The binder covers a largely hydrophobic surface on a PaaI family thioesterase from Rhizobiaceae. The target's N-terminal helices supply most of this surface, with arginines set among their methionines, leucines and isoleucines, and nearby loops complete it.

Target sequence: MLKHVLSLIHTVRPSMVHGMIMARMSEIIPFNKLLGIELQAVEDGVGRAFLPHREDLLNHIGTVHATAIYGLAEAASGCAMSGALAPMIATIKPVAASAKIDYLKTAKTALTAIGRTVEAPSTLRETLKRDRKARFNVQVEVADANHEQVASIVVEWHVSLKA

The binder is a 66-residue miniprotein in which an opening loop leads into two helices.

Starting sequence: DDDDKEPFSEGPKVVKFMARVGLKMAQKNIAELEAKGKKGKLSPAEARELKGLKIIAKINKKMLAQ

Predicted complex (target, then binder):
């Protein structure tokens, strides 16, 4: 039922599917709610998320905790992956299989993470349809309120079709 | 049900959640296109989109009634 309705919506207005995905992800991920992560965009191979500056997210030195930075980056990565696979979102099983993060500078403000699939989303959808699985990277950049880069992350996603 | 914990599954709670969001978005988009149509002429593409959005709204309403 849901997969057929999403397919119909995608043919009429693809951006509605992206918005519905973002609404669902914003609703169901308890850890994102714990950190106060705000999902801001799900687009075709692009995701954006925001982390407000909060005292309870800081390390002992008063900068944003590295684990909170990673949590923000992972959320943006999930948005990018979901957006790239939006037409088939109800038929996939995604797993974030690995990640490498480089912490480039201390983070002292609210943060924005932007994730982008490295491969073109159409290529990813074709691979997944053909092989019933795909492995691909999402590159995430995290910037502070002064638009300075504080972290760079690569997340490797493993995605398979449901049985 | 275990399917209801999957983000985008056929679980009843997921289906109802997605139908609520889909209906709300369809109704907003219908209202915008209908307002544009009252002030001017919809393009053929916009008219087709409006027709499709109305079908989407009816389907999502039916899913919520279950």
């Amino acid at each position: 039922m849901l997969k057929h309705v999403l397919s119909l919506i995608h043919t009429v207005r693809p951006s509605m599917v992206h918005g519905m995905i973002m609404a669902r992800m914003s609703e169901i991920i308890p850890f994102n709610k714990l950190l106060g992560i705000e999902l801001q965009a799900v687009e075709d191979g692009v995701g954006r998320a925001f982390l407000p500056h909060r005292e309870d997210l800081l390390n002992h030195i008063g900068t944003v905790h590295a684990t909170a930075i990673y949590g923000l980056a992972e959320a943006a990565s999930g948005c990018a992956m979901s957006g790239a696979l939006a037409p088939m979102i109800a038929t996939i099983k995604p797993v974030a299989a690995s990640a490498k993060i480089d912490y480039l500078k201390t983070a002292k403000t609210a943060l924005t993470a932007i994730g982008r699939t490295v491969e073109a989303p159409s290529t990813l959808r074709e691979t997944l349809k053909r092989d019933r699985k795909a492995r691909f990277n999402v590159q995430v950049e995290v910037a502070d309120a002064n638009h300075e880069q504080v972290a760079s992350i690569v997340v490797e996603w493993h995605v398979s079709l449901k049985a | 049900d275990d399917d209801d914990k999957e983000p985008f599954s056929e679980g009843p709670k997921v289906v109802k959640f997605m139908a609520r969001v889909g209906l709300k978005m369809a109704q907003k988009n219908i209202a915008e296109l209908e307002a544009k149509g009252k002030k001017g002429k919809l393009s053929p593409a916009e008219a087709r989109e409006l027709k499709g959005l109305k079908i989407i709204a009816k389907i999502n309403k039916k899913m919520l009634a279950q």

All structures and outcomes here are computed, and none has been confirmed by experiment.

## Trial 1: Asn29

What does tyrosine in place of Asn29, in the binder's first helix, do to the starting design?

Prediction: The edit is expected to enhance affinity and is carried forward. Asparagine touches and hydrogen-bonds to the target's Arg13. Tyrosine gives up that bond but lies against both Arg13 and Met16 of the target, suggesting that a broad ring is worth more here than a small polar group.

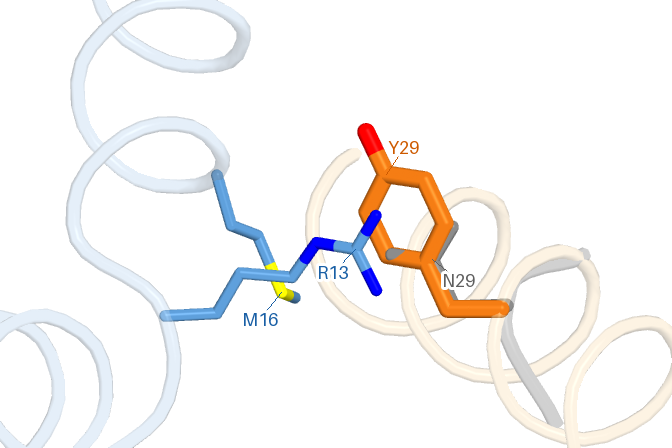
Tyrosine (orange) in place of Asn29 (gray), with the target's Arg13 and Met16 (blue). The close-ups each come from a single predicted structure, whose polar contacts are dashed; the text counts only contacts that most of the models share.

## Trial 2: Glu10

How does the binder's loop respond to aspartate in place of Glu10?

Prediction: Computed affinity is higher, so Asp10 joins Tyr29 in the best design so far. Glutamate hydrogen-bonds to the target's backbone at Met1, Leu2 and Lys3. Aspartate keeps the bonds to Met1 and Leu2, though it no longer rests against Leu2. The contacts alone do not explain the gain; perhaps the shorter acid sacrifices less flexibility on binding.

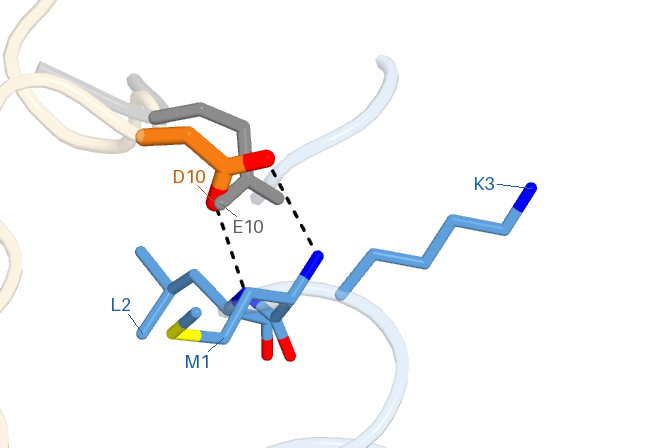
Aspartate in place of Glu10, with the target's Met1, Leu2 and Lys3.

## Trial 3: Asp1

Does serine in place of Asp1, at the binder's N-terminus, matter?

Prediction: Modelled affinity is about the same, and the edit is not kept. Neither residue has a lasting contact with the target, so the charge here appears dispensable.

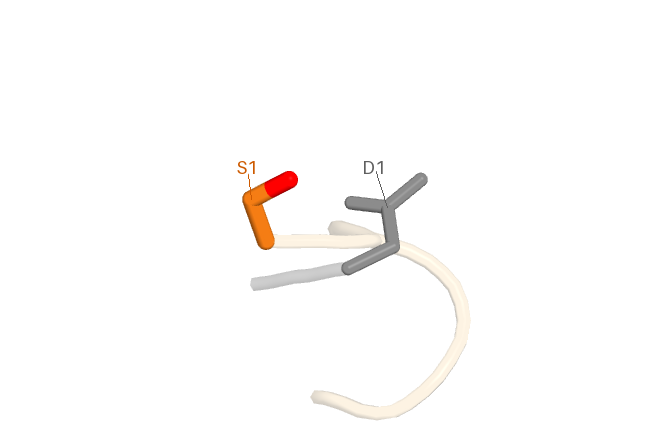
Serine in place of Asp1, with no target residue near enough to draw.

## Trial 4: Gly11

What follows from serine in place of Gly11 in the binder's loop?

Prediction: The design is about as likely to bind, by the model, and Gly11 stays. Neither residue engages the target steadily. The backbone hydrogen bond from the binder's Phe8 to the target's Lys162 disappears, which suggests that this bond contributes little by itself.

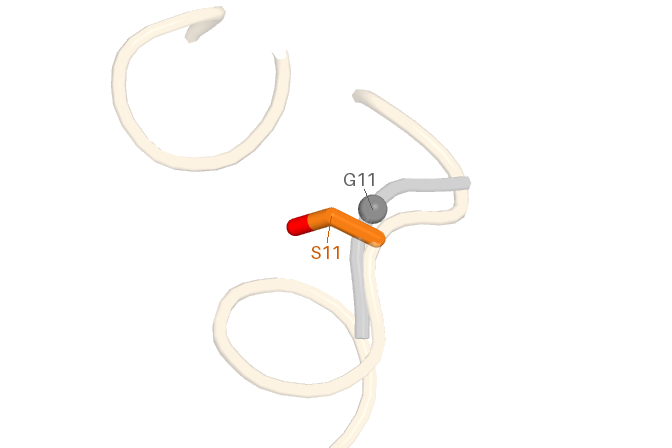
Serine in place of Gly11, with no target residue in drawing range.

## Trial 5: Gly37

What is the effect of alanine in place of Gly37 in the binder's first helix?

Prediction: The edit is computed to be neutral and is set aside. Alanine generally suits a helix better than glycine, but neither makes steady contact with the target from here.

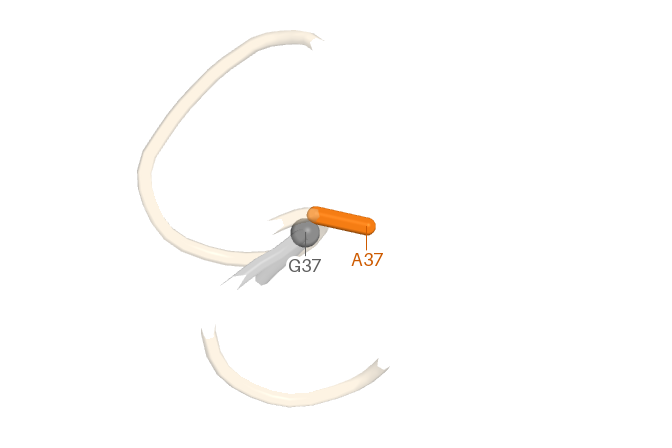
Alanine in place of Gly37, with no target residue close enough to show.

## Trial 6: Ser9

How does the design fare with tyrosine in place of Ser9 in the binder's loop?

Prediction: Expected affinity is much lower, and Ser9 stays. Both residues only graze the target's Leu2 and Lys162, so the ring adds no real packing. Next door, the binder's Phe8 loses its contact with the target's Ala90 and its backbone bond to Lys162. The added bulk may unsettle the way Phe8 sits.

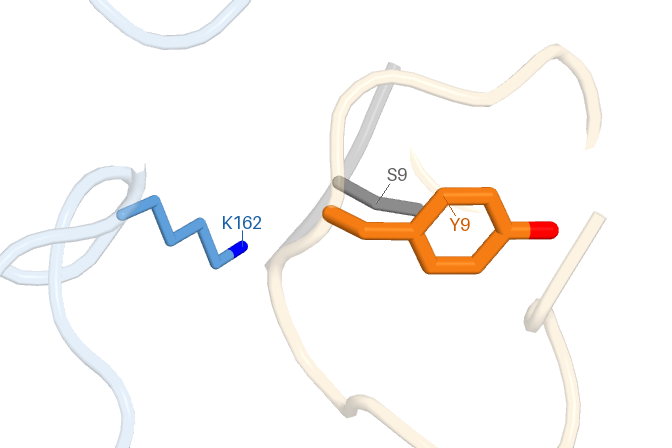
Tyrosine in place of Ser9, with the target's Lys162.

## Trial 7: Val14

What comes of isoleucine in place of Val14 in the binder's first helix?

Prediction: The edit is expected to reduce affinity and is dropped. Either side chain rests on the target's Arg24. Elsewhere, the binder's Met25 parts from the target's Met20, and the binder's Phe8 loses its bond to the target's Lys162. The extra carbon may nudge the helix while gaining no new partner.

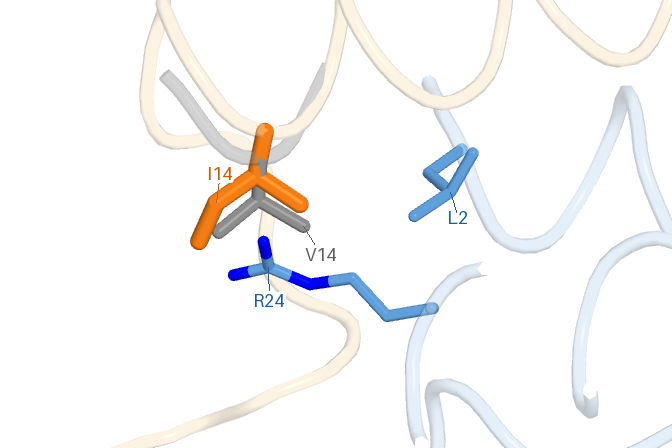
Isoleucine in place of Val14, with the target's Leu2 and Arg24.

## Trial 8: Glu6

Does glutamine in place of Glu6, removing a charge from the binder's loop, make a difference?

Prediction: Computed affinity is essentially unchanged, so Glu6 remains. Glutamate only brushes the target's Arg24, whereas glutamine forms a backbone hydrogen bond to it. Such a bond needs no particular side chain and seems to add little here.

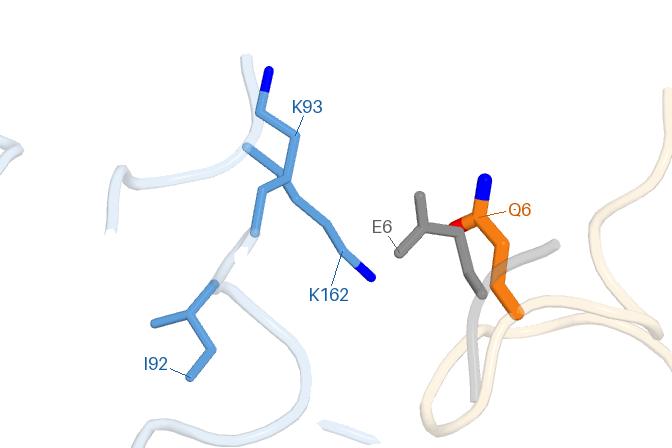
Glutamine in place of Glu6, with the target's Ile92, Lys93 and Lys162.

## Trial 9: Met18

How does isoleucine in place of Met18 suit the binder's first helix?

Prediction: This design is less likely to bind, by the model, and Met18 stays. Methionine spans the target's Leu2, Met20 and Arg24, while isoleucine misses Arg24. The target's Met1 gains the binder's Val15 as a partner but loses Met63, and the binder's Met25 leaves the target's Met20. A long, flexible chain probably fits this spot better than a short, branched one.

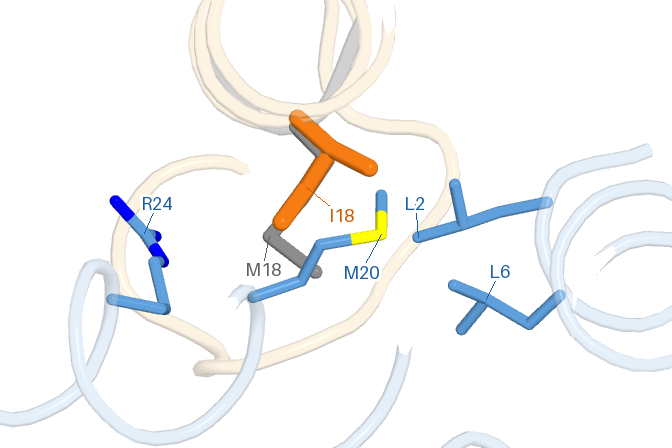
Isoleucine in place of Met18, with the target's Leu2, Leu6, Met20 and Arg24.

## Trial 10: Phe8

What happens with tryptophan in place of Phe8 in the binder's loop?

Prediction: The edit is computed to be unfavorable and is not kept. Phenylalanine nestles among the target's Ile21, Arg24, Ile89 and Ala90. Tryptophan keeps these partners and reaches the target's Met25, but loses the backbone bond to Lys162. Since that bond goes without penalty in trial 4, an awkward fit of the larger ring is the likelier cause.

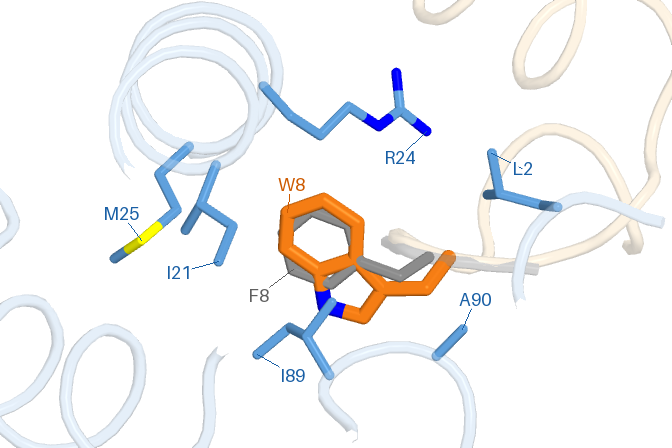
Tryptophan in place of Phe8, with target residues including Ile21, Arg24, Met25, Ile89 and Ala90.

## Trial 11: Met63

What does glycine in place of Met63 do, near the end of the binder's second helix?

Prediction: Modelled affinity hardly moves, and the best design so far retains Met63. Glycine gives up methionine's packing against the target's Met1 and Val5, and the binder's Asp10 loses its bond to the backbone of that same Met1. These contacts apparently carry little weight: touching the target does not make a residue essential.

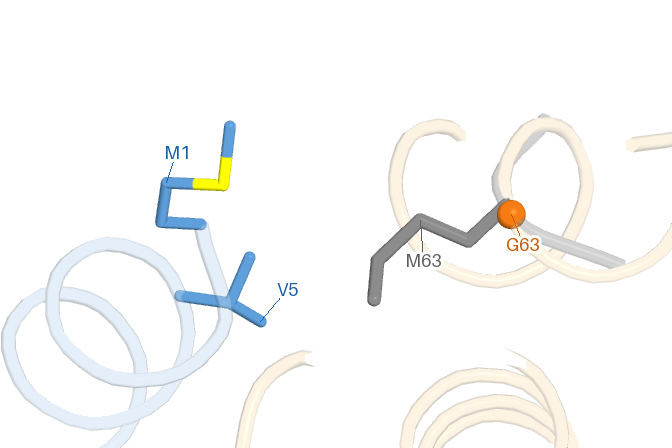
Glycine in place of Met63, with the target's Met1 and Val5.

## Trial 12: Leu53

How does isoleucine in place of Leu53 compare in the binder's second helix?

Prediction: The edit is expected to leave affinity much as it is, and Leu53 stays. Leucine sits against the target's Val12, while isoleucine merely skims Val12 and Arg13. The binder's Met18 and Ile59 pick up the target's Leu6 and Val5, respectively, as the binder's Ile56 loses the target's Leu8. These shifts may cancel out.

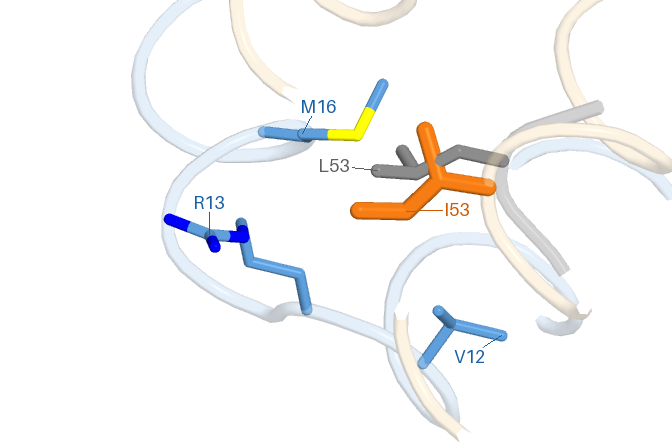
Isoleucine in place of Leu53, with the target's Val12, Arg13 and Met16.

## Trial 13: Phe8

What about isoleucine in place of Phe8, giving the binder's loop a branched aliphatic side chain?

Prediction: Computed affinity is far lower, so Phe8 remains. Isoleucine still meets the target's Ile21, Arg24, Ile89 and Ala90, but the bond to Lys162 goes, and the binder's Asp10 neither bonds to nor touches the target's Met1. The smaller side chain may fill the site poorly and let the loop shift.

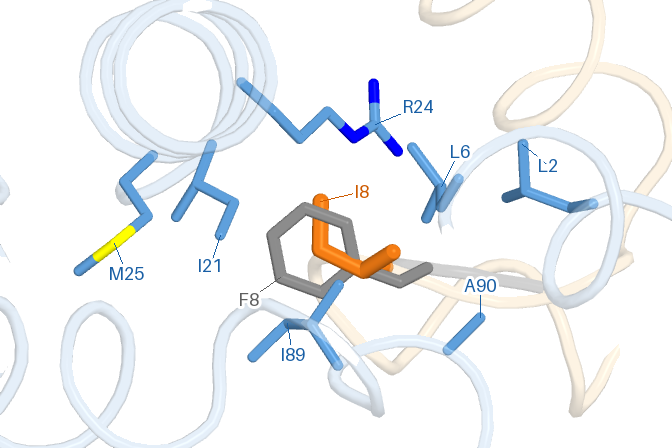
Isoleucine in place of Phe8, with target residues including Ile21, Arg24, Ile89 and Ala90.

## Trial 14: Ile55

Does valine in place of Ile55, in the binder's second helix, change anything?

Prediction: By the model, binding is about equally likely, and the edit is left out. Isoleucine makes only glancing contact with the target's Leu8, and valine has no steady partner, so there seems little to lose.

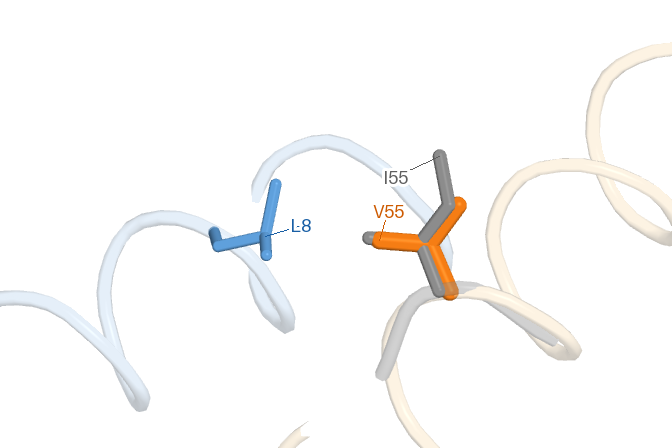
Valine in place of Ile55, with the target's Leu8.

## Trial 15: Phe8

How does the binder fare with leucine in place of Phe8?

Prediction: The edit is computed to be strongly unfavorable and is discarded. Leucine reaches the target's Ile21, Arg24 and Ile89 but loses Ala90 and the bond to Lys162. On either side, the binder's Pro7 and Asp10 let go of the target's Ile28 and Met1, respectively. Taken with tryptophan and isoleucine, this suggests that the site prefers a flat ring of phenylalanine's size, and that hydrophobicity alone is not enough.

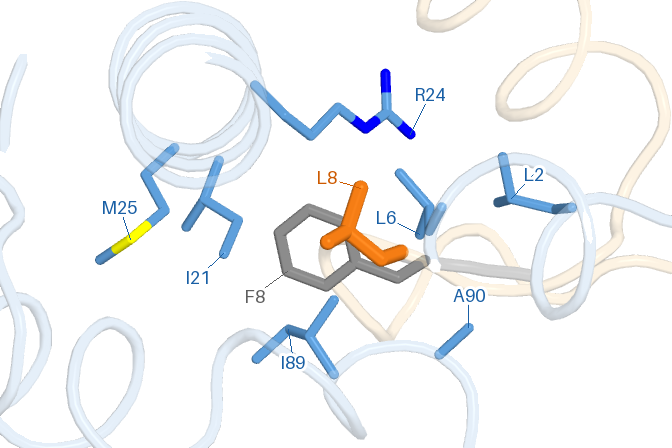
Leucine in place of Phe8, with target residues including Ile21, Arg24, Ile89 and Ala90.

## Trial 16: Glu49

What results from valine in place of Glu49 in the binder's second helix?

Prediction: The design is much less likely to bind, by the model, and Glu49 stays. Glutamate forms a salt bridge with the target's Arg13, which uncharged valine cannot do. The model cannot place this variant on the target reliably, so its contacts are unknown, and the missing charge pair is only a plausible cause.

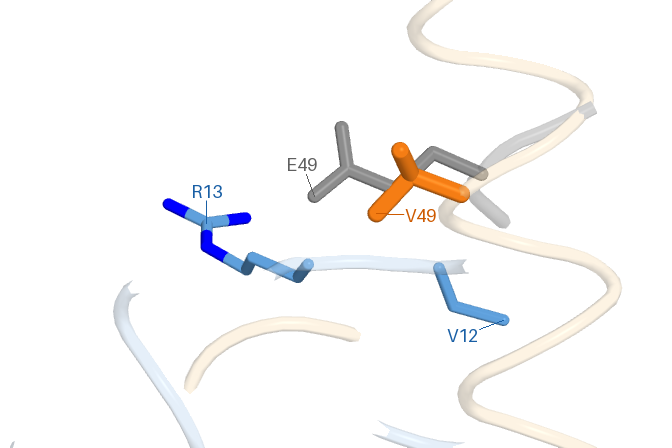
Valine in place of Glu49, overlaid on the earlier design's pose, with the target's Val12 and Arg13.

## What the predictions favor

The best design overall carries tyrosine in place of Asn29 and aspartate in place of Glu10. Its predicted affinity is higher than the starting design's, and its interface is modelled with confidence.

Final sequence: DDDDKEPFSDGPKVVKFMARVGLKMAQKYIAELEAKGKKGKLSPAEARELKGLKIIAKINKKMLAQ

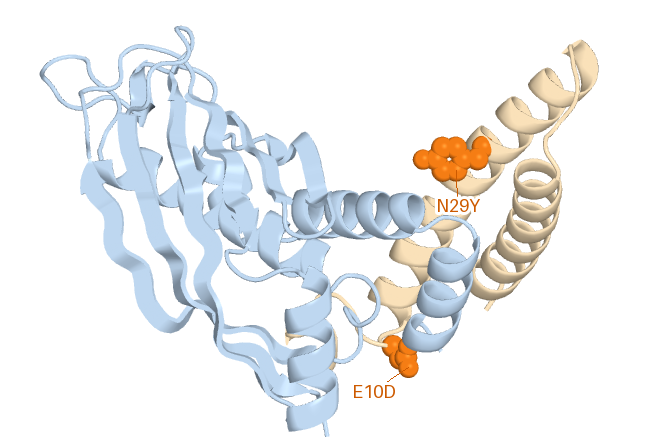
The final complex, with the target in pale blue, the binder in pale orange and the binder's Asp10 and Tyr29 as orange spheres.

In the binder's loop, the predictions favor phenylalanine at position 8, set among the target's Ile21, Arg24, Ile89 and Ala90, and a short acid at position 10 facing the target's N-terminal backbone. Around the target's Arg13, they favor tyrosine at binder position 29 for packing and glutamate at 49 for a salt bridge. Against the target's Arg24, the binder's Val14 and Met18 are each preferred to isoleucine. The binder's Phe17, Val21, Met25 and Ile56 also cover the target's helices, though no trial tests them.

The edits to avoid most, by the model, are isoleucine or leucine at binder position 8, tyrosine at 9 and valine at 49, with a smaller penalty for tryptophan at 8. Binder positions 1, 6, 11, 37, 53, 55 and 63 tolerate the edits tried, with no predicted gain.